# Side-chain requirements of a minibinder against an Hpt domain-containing protein

The starting design, an 87-residue minibinder, lay with its third and fourth helices against a largely helical face of its target, an Hpt domain-containing protein from Adhaeribacter. All structures and binding effects described here were predicted by computation rather than measured.

Target sequence: MDKGAEIERIKFQINFLRYSRGNILVLRSLIEDALELLDPLEEDLQGNSHFTTLSRIADKFLSEAAIKHEALLQDNFEYAQQQSLHDIDNLLSYLKERDLTL

Starting binder sequence: SKKELFRLFMRLVIKAAKGASKEIRKFVDKVDKEREKELKKAKTDDERVFILFLAFRDLVKEIAKRKDDKLKQKLLEIGNKIIKRIN

Computed backbone of the complex, before any changes:
Amino acid sequence: MDKGAEIERIKFQINFLRYSRGNILVLRSLIEDALELLDPLEEDLQGNSHFTTLSRIADKFLSEAAIKHEALLQDNFEYAQQQSLHDIDNLLSYLKERDLTL
Amino acid sequence: SKKELFRLFMRLVIKAAKGASKEIRKFVDKVDKEREKELKKAKTDDERVFILFLAFRDLVKEIAKRKDDKLKQKLLEIGNKIIKRIN
């Protein structure tokens, strides 16, 4: 996997979500892609608050039960979107710094 | 419309891909055909925006896999222009 290309793709996807505000399908896909990219780094990310929070949001929004409850939790969706964007942006900055030192 | 935005995106990508390898051009045509079928079935603008997102995601991933950096840069530029028109 070319990690540089995946990081750049996810950064663009963050912009996509910013311009498609409220689109849960894009949000779910972005979270899934970000976590897939970060999976090989799980040990390095233990204790990282952004990774922990993003993982918790993913558990909430990626299950079928969470999908069925989304319509009842509009404020939680807006929080999840804002928080996920924040967490992913910080994690991508972390990965960029690691790539630059290599 | 969101349908017109998808079609503009794919038209620009097809044009940018004219100098790319045969394999890349075939993949671009495949994405265009498959996502157009989904676009015609979509009932909401959220679905149409998601189809555009999937088209972009598939294209960037494949072009990066094939290491066509020139086309990848053009695709990111095209995508950035298109997504600003979503709303």

Binder Phe53, in helix 3, sat among target Gln13, Phe16, Val26 and Ser29. On the same helix, Phe50 covered target Leu25 and Val26, Phe56 met target Phe12, and Arg57 formed a salt bridge with target Asp33. From helix 4, Ile83 rested against target Phe12, Asn15, Phe16 and Tyr19, while Lys72 paired with target Glu8. Each mutant was made from and compared with the best design so far, termed the parent.

## 1. Phe50→His

Versus the parent, the Phe50→His variant was predicted to be much the weaker binder. The phenyl ring had covered target Leu25 and Val26, and with the smaller, more polar imidazole no reliable binding arrangement emerged. The starting interface may have had too little support elsewhere to absorb the change.

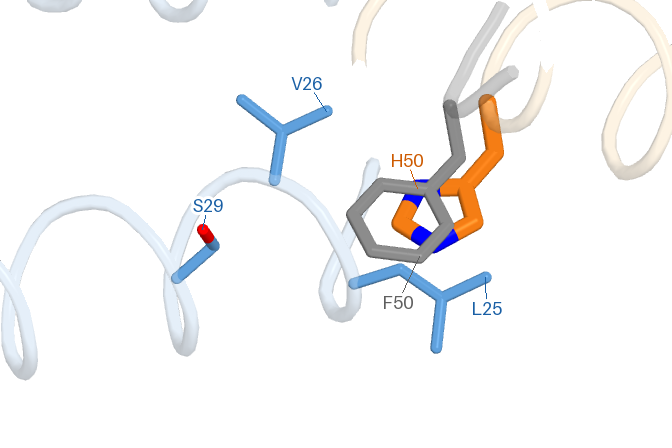
Phe50→His laid onto the parent's pose, with the old side chain gray, the new one orange and target Leu25, Val26 and Ser29 blue. In every panel, a dashed line is a polar contact in that particular model; some don't hold up in repeat predictions, and the text doesn't count them.

## 2. Val49→Leu + Phe50→His + Asn80→Ser

The Val49→Leu + Phe50→His + Asn80→Ser mutant was expected to bind far less avidly than the parent. Binder Val49 had leaned on target Phe16, while Asn80 had only grazed target Phe12 and Asn15. The complex was again uncertain, so the added mutations did not rescue His50, and their own effects remained unknown.

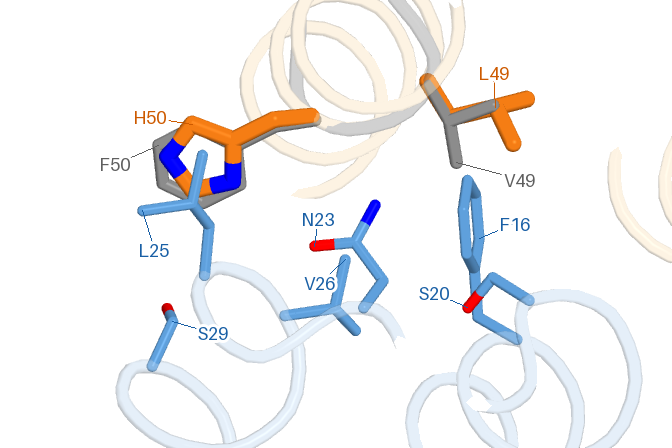
Phe50→His and Val49→Leu superimposed on the parent's pose, near target Phe16, Leu25 and Val26.

## 3. Leu52→Phe + Phe53→Arg + Lys61→Glu

The binder was altered by Leu52→Phe + Phe53→Arg + Lys61→Glu, and its predicted grip was greatly loosened. Leu52 and Phe53 had shared target Phe16, with Lys61 just reaching target Glu6 and Arg9. The mutant could not be placed with confidence. A charge in the largely nonpolar site of Phe53 was a plausible cause, though not one tested alone.

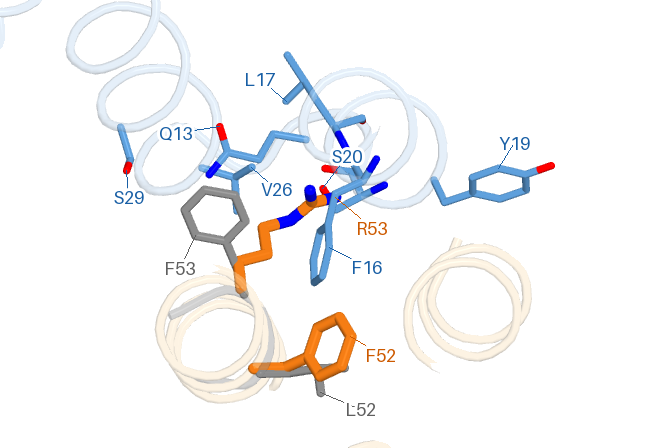
Phe53→Arg and Leu52→Phe laid onto the parent's pose, beside target Gln13, Phe16, Val26 and Ser29.

## 4. Asp46→His + Gly79→Leu

Against the parent, Asp46→His + Gly79→Leu gave a far weaker binder in the model. Binder Asp46 had made a backbone hydrogen bond with target Asn23, and Gly79 had lain just within reach of target Phe12. Leucine may have crowded that ring, but without a dependable structure neither mutation could be singled out.

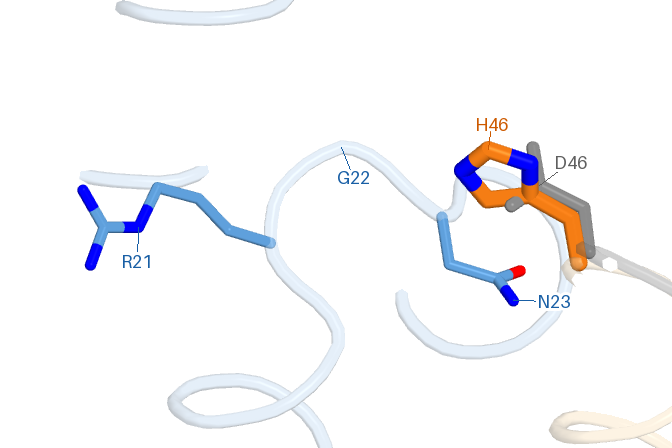
Asp46→His overlaid on the parent's pose, with target Arg21, Gly22 and Asn23.

## 5. Lys72→Arg

The Lys72→Arg mutant was predicted to bind far more avidly than the parent. Arginine kept the salt bridge to target Glu8 and added packing against target Ala5. Its longer reach and broad guanidinium group probably let it engage both residues, which lie about a helical turn apart. This mutant became the parent.

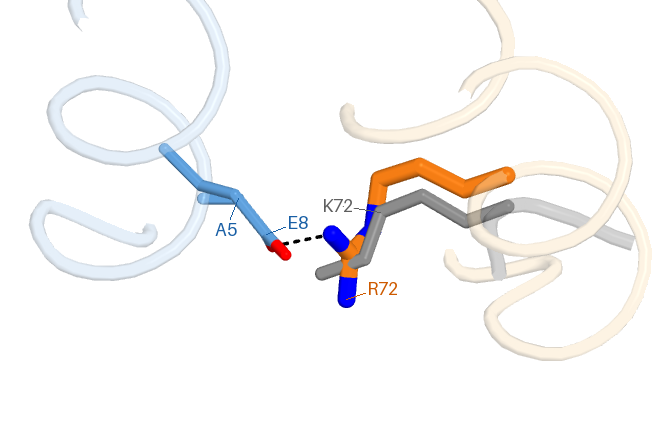
Lys72→Arg beside target Ala5 and Glu8.

## 6. Phe50→His + Val60→His

Introducing Phe50→His + Val60→His tightened the computed grip on the target. Binder His50 still covered target Leu25 and Val26, and now hydrogen-bonded to Ser29 and the Leu25 backbone. His60 kept valine's contact with target Arg9 and extended to Ala5. Elsewhere, binder Phe53 reached target Leu30 and Lys61 paired with target Glu36, while Leu76 left target Glu8.

His50 had fared badly in the starting design, so its value apparently depended on Arg72, His60 or both. Both histidines were carried forward.

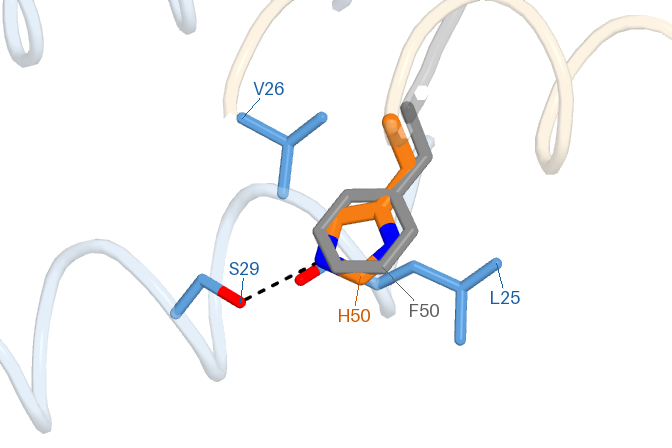
Phe50→His with target Leu25, Val26 and Ser29.

## 7. Phe53→Leu + Phe56→Val

Relative to the new parent, the Phe53→Leu + Phe56→Val variant was modelled as a much weaker binder. Phe53 had spanned target Gln13, Phe16, Val26, Ser29 and Leu30, and Phe56 had met target Phe12. No convincing complex remained, suggesting that smaller aliphatic groups could not fill the space of these rings.

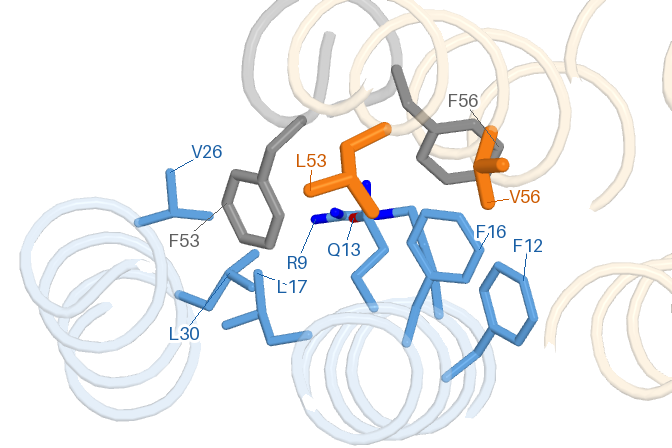
Phe53→Leu and Phe56→Val among target Phe12, Gln13, Phe16, Val26 and Leu30.

## 8. Asn80→Thr

The Asn80→Thr mutant was expected to bind about as well as the parent. Asparagine rested on target Phe12 in this parent, whereas threonine only brushed it. That contact seemed to contribute little, and the parent was retained.

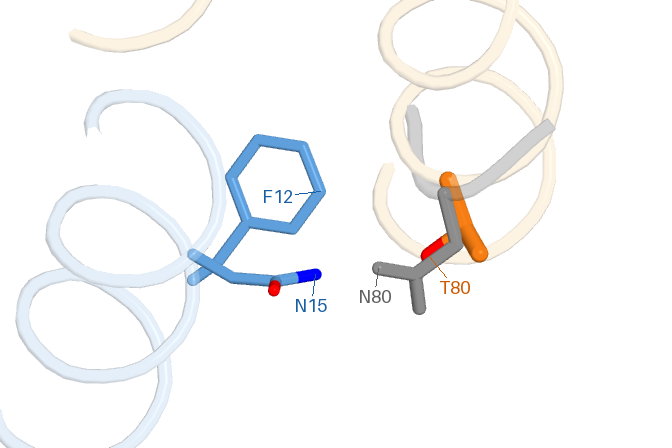
Asn80→Thr near target Phe12 and Asn15.

## 9. Glu47→Gly + Leu76→Ile + Lys84→Glu

With Glu47→Gly + Leu76→Ile + Lys84→Glu, the binder's predicted hold loosened. Position 47 still skimmed target Leu25 and Ile76 stayed on target Phe12, but Glu84 lost lysine's packing against target Tyr19. Binder Arg72 also left target Ala5, although His60 gained a hydrogen bond to target Glu8. The lost packing or a helix-destabilizing glycine could have been responsible.

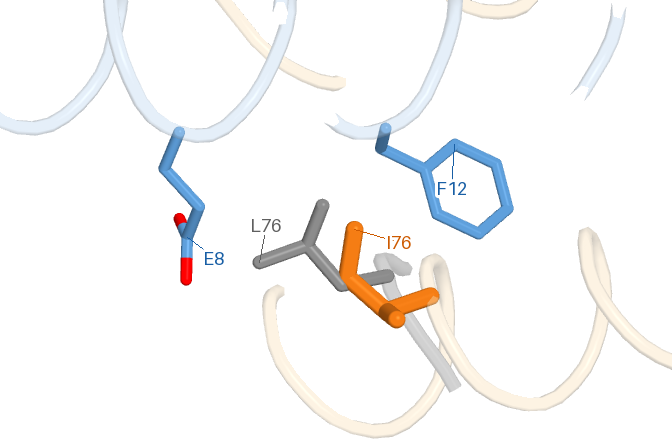
Leu76→Ile beside target Glu8 and Phe12.

## 10. Arg48→Ala + Gln73→Lys + Asn80→Ser

Versus the parent, the Arg48→Ala + Gln73→Lys + Asn80→Ser variant was predicted to be the stronger binder. Local contacts did not explain this: position 48 remained off the interface, Lys73 lost glutamine's faint contact with target Glu8, and Ser80 drew back to the edge of target Phe12.

Elsewhere, target Gln13 gained a backbone hydrogen bond with binder Phe53 and packing from Phe56. Binder Val49, Arg57 and Lys61 stopped packing against target Phe16, Asp33 and Arg9, respectively, and Arg57 came close to the like-charged Arg9. The benefit may have been an indirect reseating of helix 3. All three mutations passed into the parent.

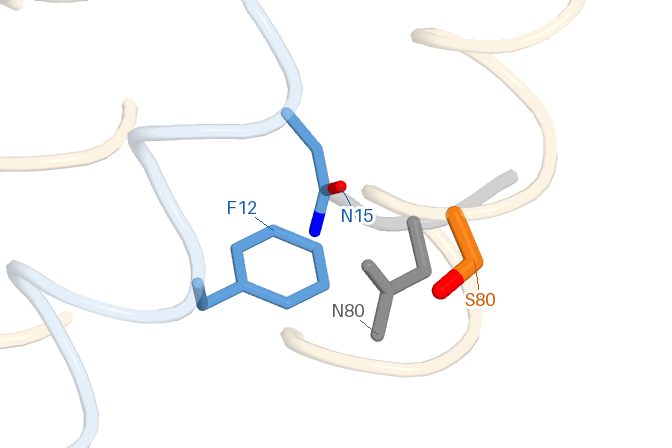
Asn80→Ser with target Phe12 and Asn15.

## 11. Phe56→Trp

The Phe56→Trp mutant was expected to bind less avidly than the parent. Tryptophan touched target Phe12 and Gln13, just as phenylalanine had. Binder Val49 and Arg72 regained target Phe16 and Ala5, respectively, but Lys61 lost the salt bridge it made with target Glu6 in this parent. The bulkier indole may have shifted the helix without finding new partners itself.

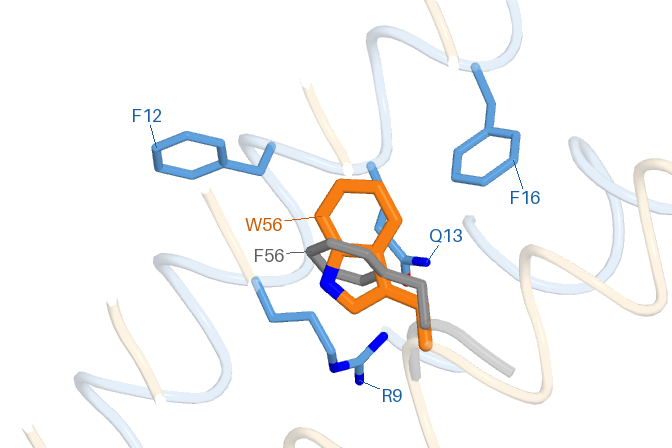
Phe56→Trp among target Arg9, Phe12, Gln13 and Phe16.

## 12. Asp46→Glu + Lys67→Phe + Arg72→Glu

The binder was altered by Asp46→Glu + Lys67→Phe + Arg72→Glu, which sharply loosened its modelled grip. Asp46 had engaged target Asn23, the loop residue Lys67 had grazed target Asp2, and Arg72 had paired with target Glu8. The mutant's placement was unreliable. Repulsion between its Glu72 and target Glu8 was the likeliest cause, although the other mutations may have contributed.

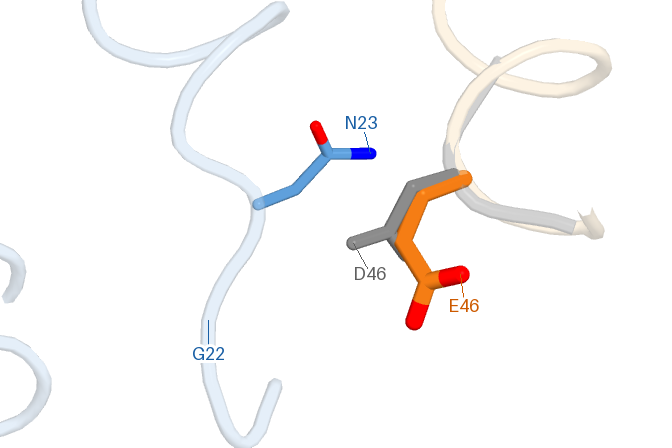
Asp46→Glu laid onto the parent's pose, next to target Gly22 and Asn23.

## 13. Phe53→Leu + Ile86→Glu

Compared with the parent, Phe53→Leu + Ile86→Glu was computed to give a far weaker binder. Leu53 kept its contacts with target Gln13, Phe16 and Val26 but fell short of Ser29 and Leu30. Glu86 remained on target Phe16, setting a charged side chain against a nonpolar ring. Binder Lys61 and Ile83 also lost target Glu6 and Asn15, respectively, and new contacts with target Glu8 and Phe16 did not compensate. Either mutation could have been costly.

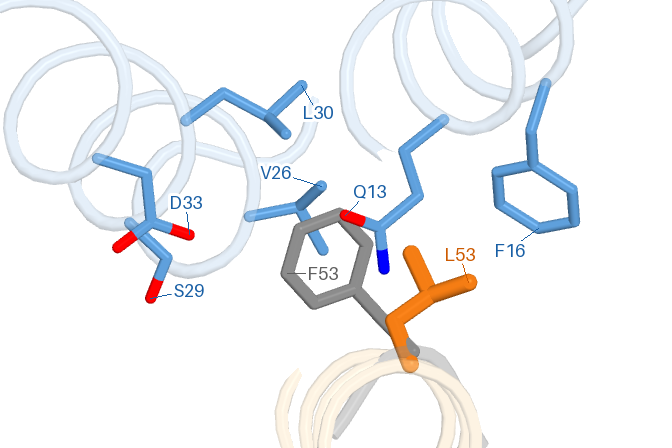
Phe53→Leu facing target Gln13, Phe16, Val26, Ser29 and Leu30.

## 14. Phe53→Val

The Phe53→Val mutant was predicted to bind much less avidly than the parent. Valine retained only target Phe16 and Val26, giving up Gln13, Ser29 and Leu30. Binder Phe56 gained target Arg9, but Leu52 left target Phe16, Ile83 left target Asn15, and the Lys61 bridge to target Glu6 broke. This mutation isolated the importance of Phe53, whose ring probably seated the surrounding interface as well as filling its own site.

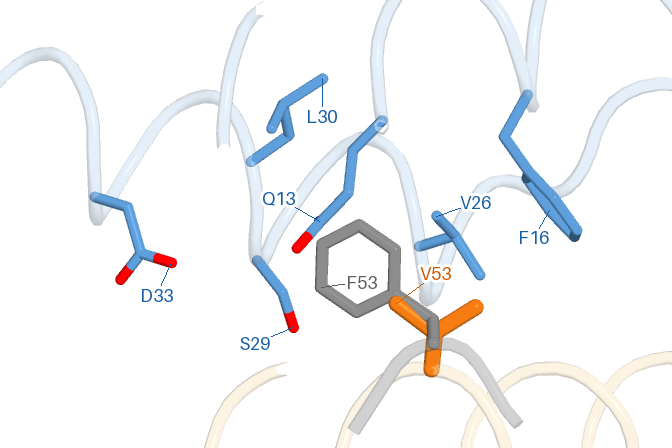
Phe53→Val facing target Gln13, Phe16, Val26, Ser29 and Leu30.

## 15. Asp46→Ser

The mutation Asp46→Ser loosened the binder's expected grip. Serine preserved the backbone hydrogen bond with target Asn23 but no longer packed against that residue. Helix 4 gained contacts with target Phe12 and Tyr19 without offsetting the loss, suggesting that the aspartate side chain helped secure this target loop.

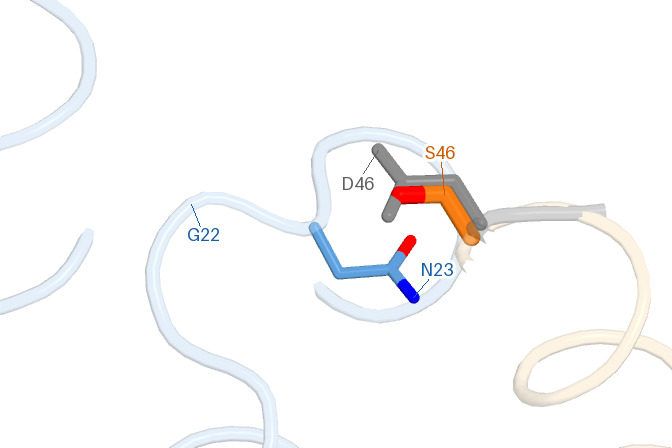
Asp46→Ser next to target Gly22 and Asn23.

## 16. His50→Tyr + Lys61→Tyr

Versus the parent, the His50→Tyr + Lys61→Tyr variant was predicted to be by far the weaker binder. Tyr50 covered target Leu25 and Val26 without histidine's hydrogen bonds. Tyr61 still touched target Glu6 and removed a like charge near target Arg9, but could form no salt bridge. Packing was both gained and lost elsewhere. The missing polar interactions probably mattered, though their shares could not be separated.

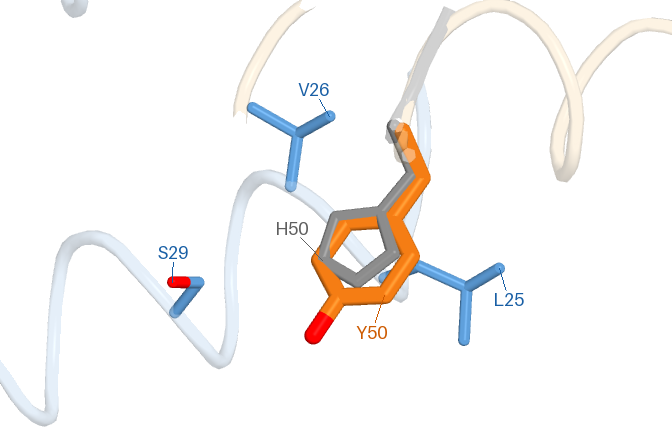
His50→Tyr with target Leu25, Val26 and Ser29.

## The final design and the target's preferences

The best design was mutant 10, carrying Arg48→Ala + Phe50→His + Val60→His + Lys72→Arg + Gln73→Lys + Asn80→Ser. It was predicted to bind far better than the start, through a confidently modelled interface.

Final binder sequence: SKKELFRLFMRLVIKAAKGASKEIRKFVDKVDKEREKELKKAKTDDEAVHILFLAFRDLHKEIAKRKDDKLRKKLLEIGSKIIKRIN

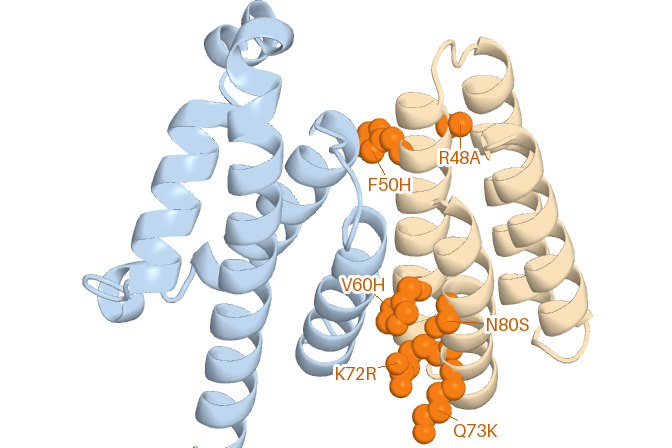
The final complex, with the target pale blue, the binder pale orange and side chains that differ from the start as orange spheres.

The predictions favored an aromatic center on the binder, with Phe53 reaching from target Gln13 and Phe16 across to Val26, Ser29 and Leu30, and Phe56 against target Phe12. Nonpolar Leu52, Leu76, Ile83 and Ile86 completed the cover over target Phe12 and Phe16. Around this core they favored polar residues: Arg72 opposite target Glu8, Asp46 at target Asn23 and, in the company of His60 and Arg72, a hydrogen-bonding His50 at target Leu25 and Ser29. Binder Arg57 and Lys61 supplied positive partners for target Asp33 and Glu6, while position 80 accepted several small polar residues.

The predictions disfavored shrinking binder Phe53, enlarging Phe56 to tryptophan and trimming Asp46 to serine. Less certainly, because the mutations came in combination, they also argued against charge at positions 53 or 86, an acid at 72, and tyrosines at 50 and 61.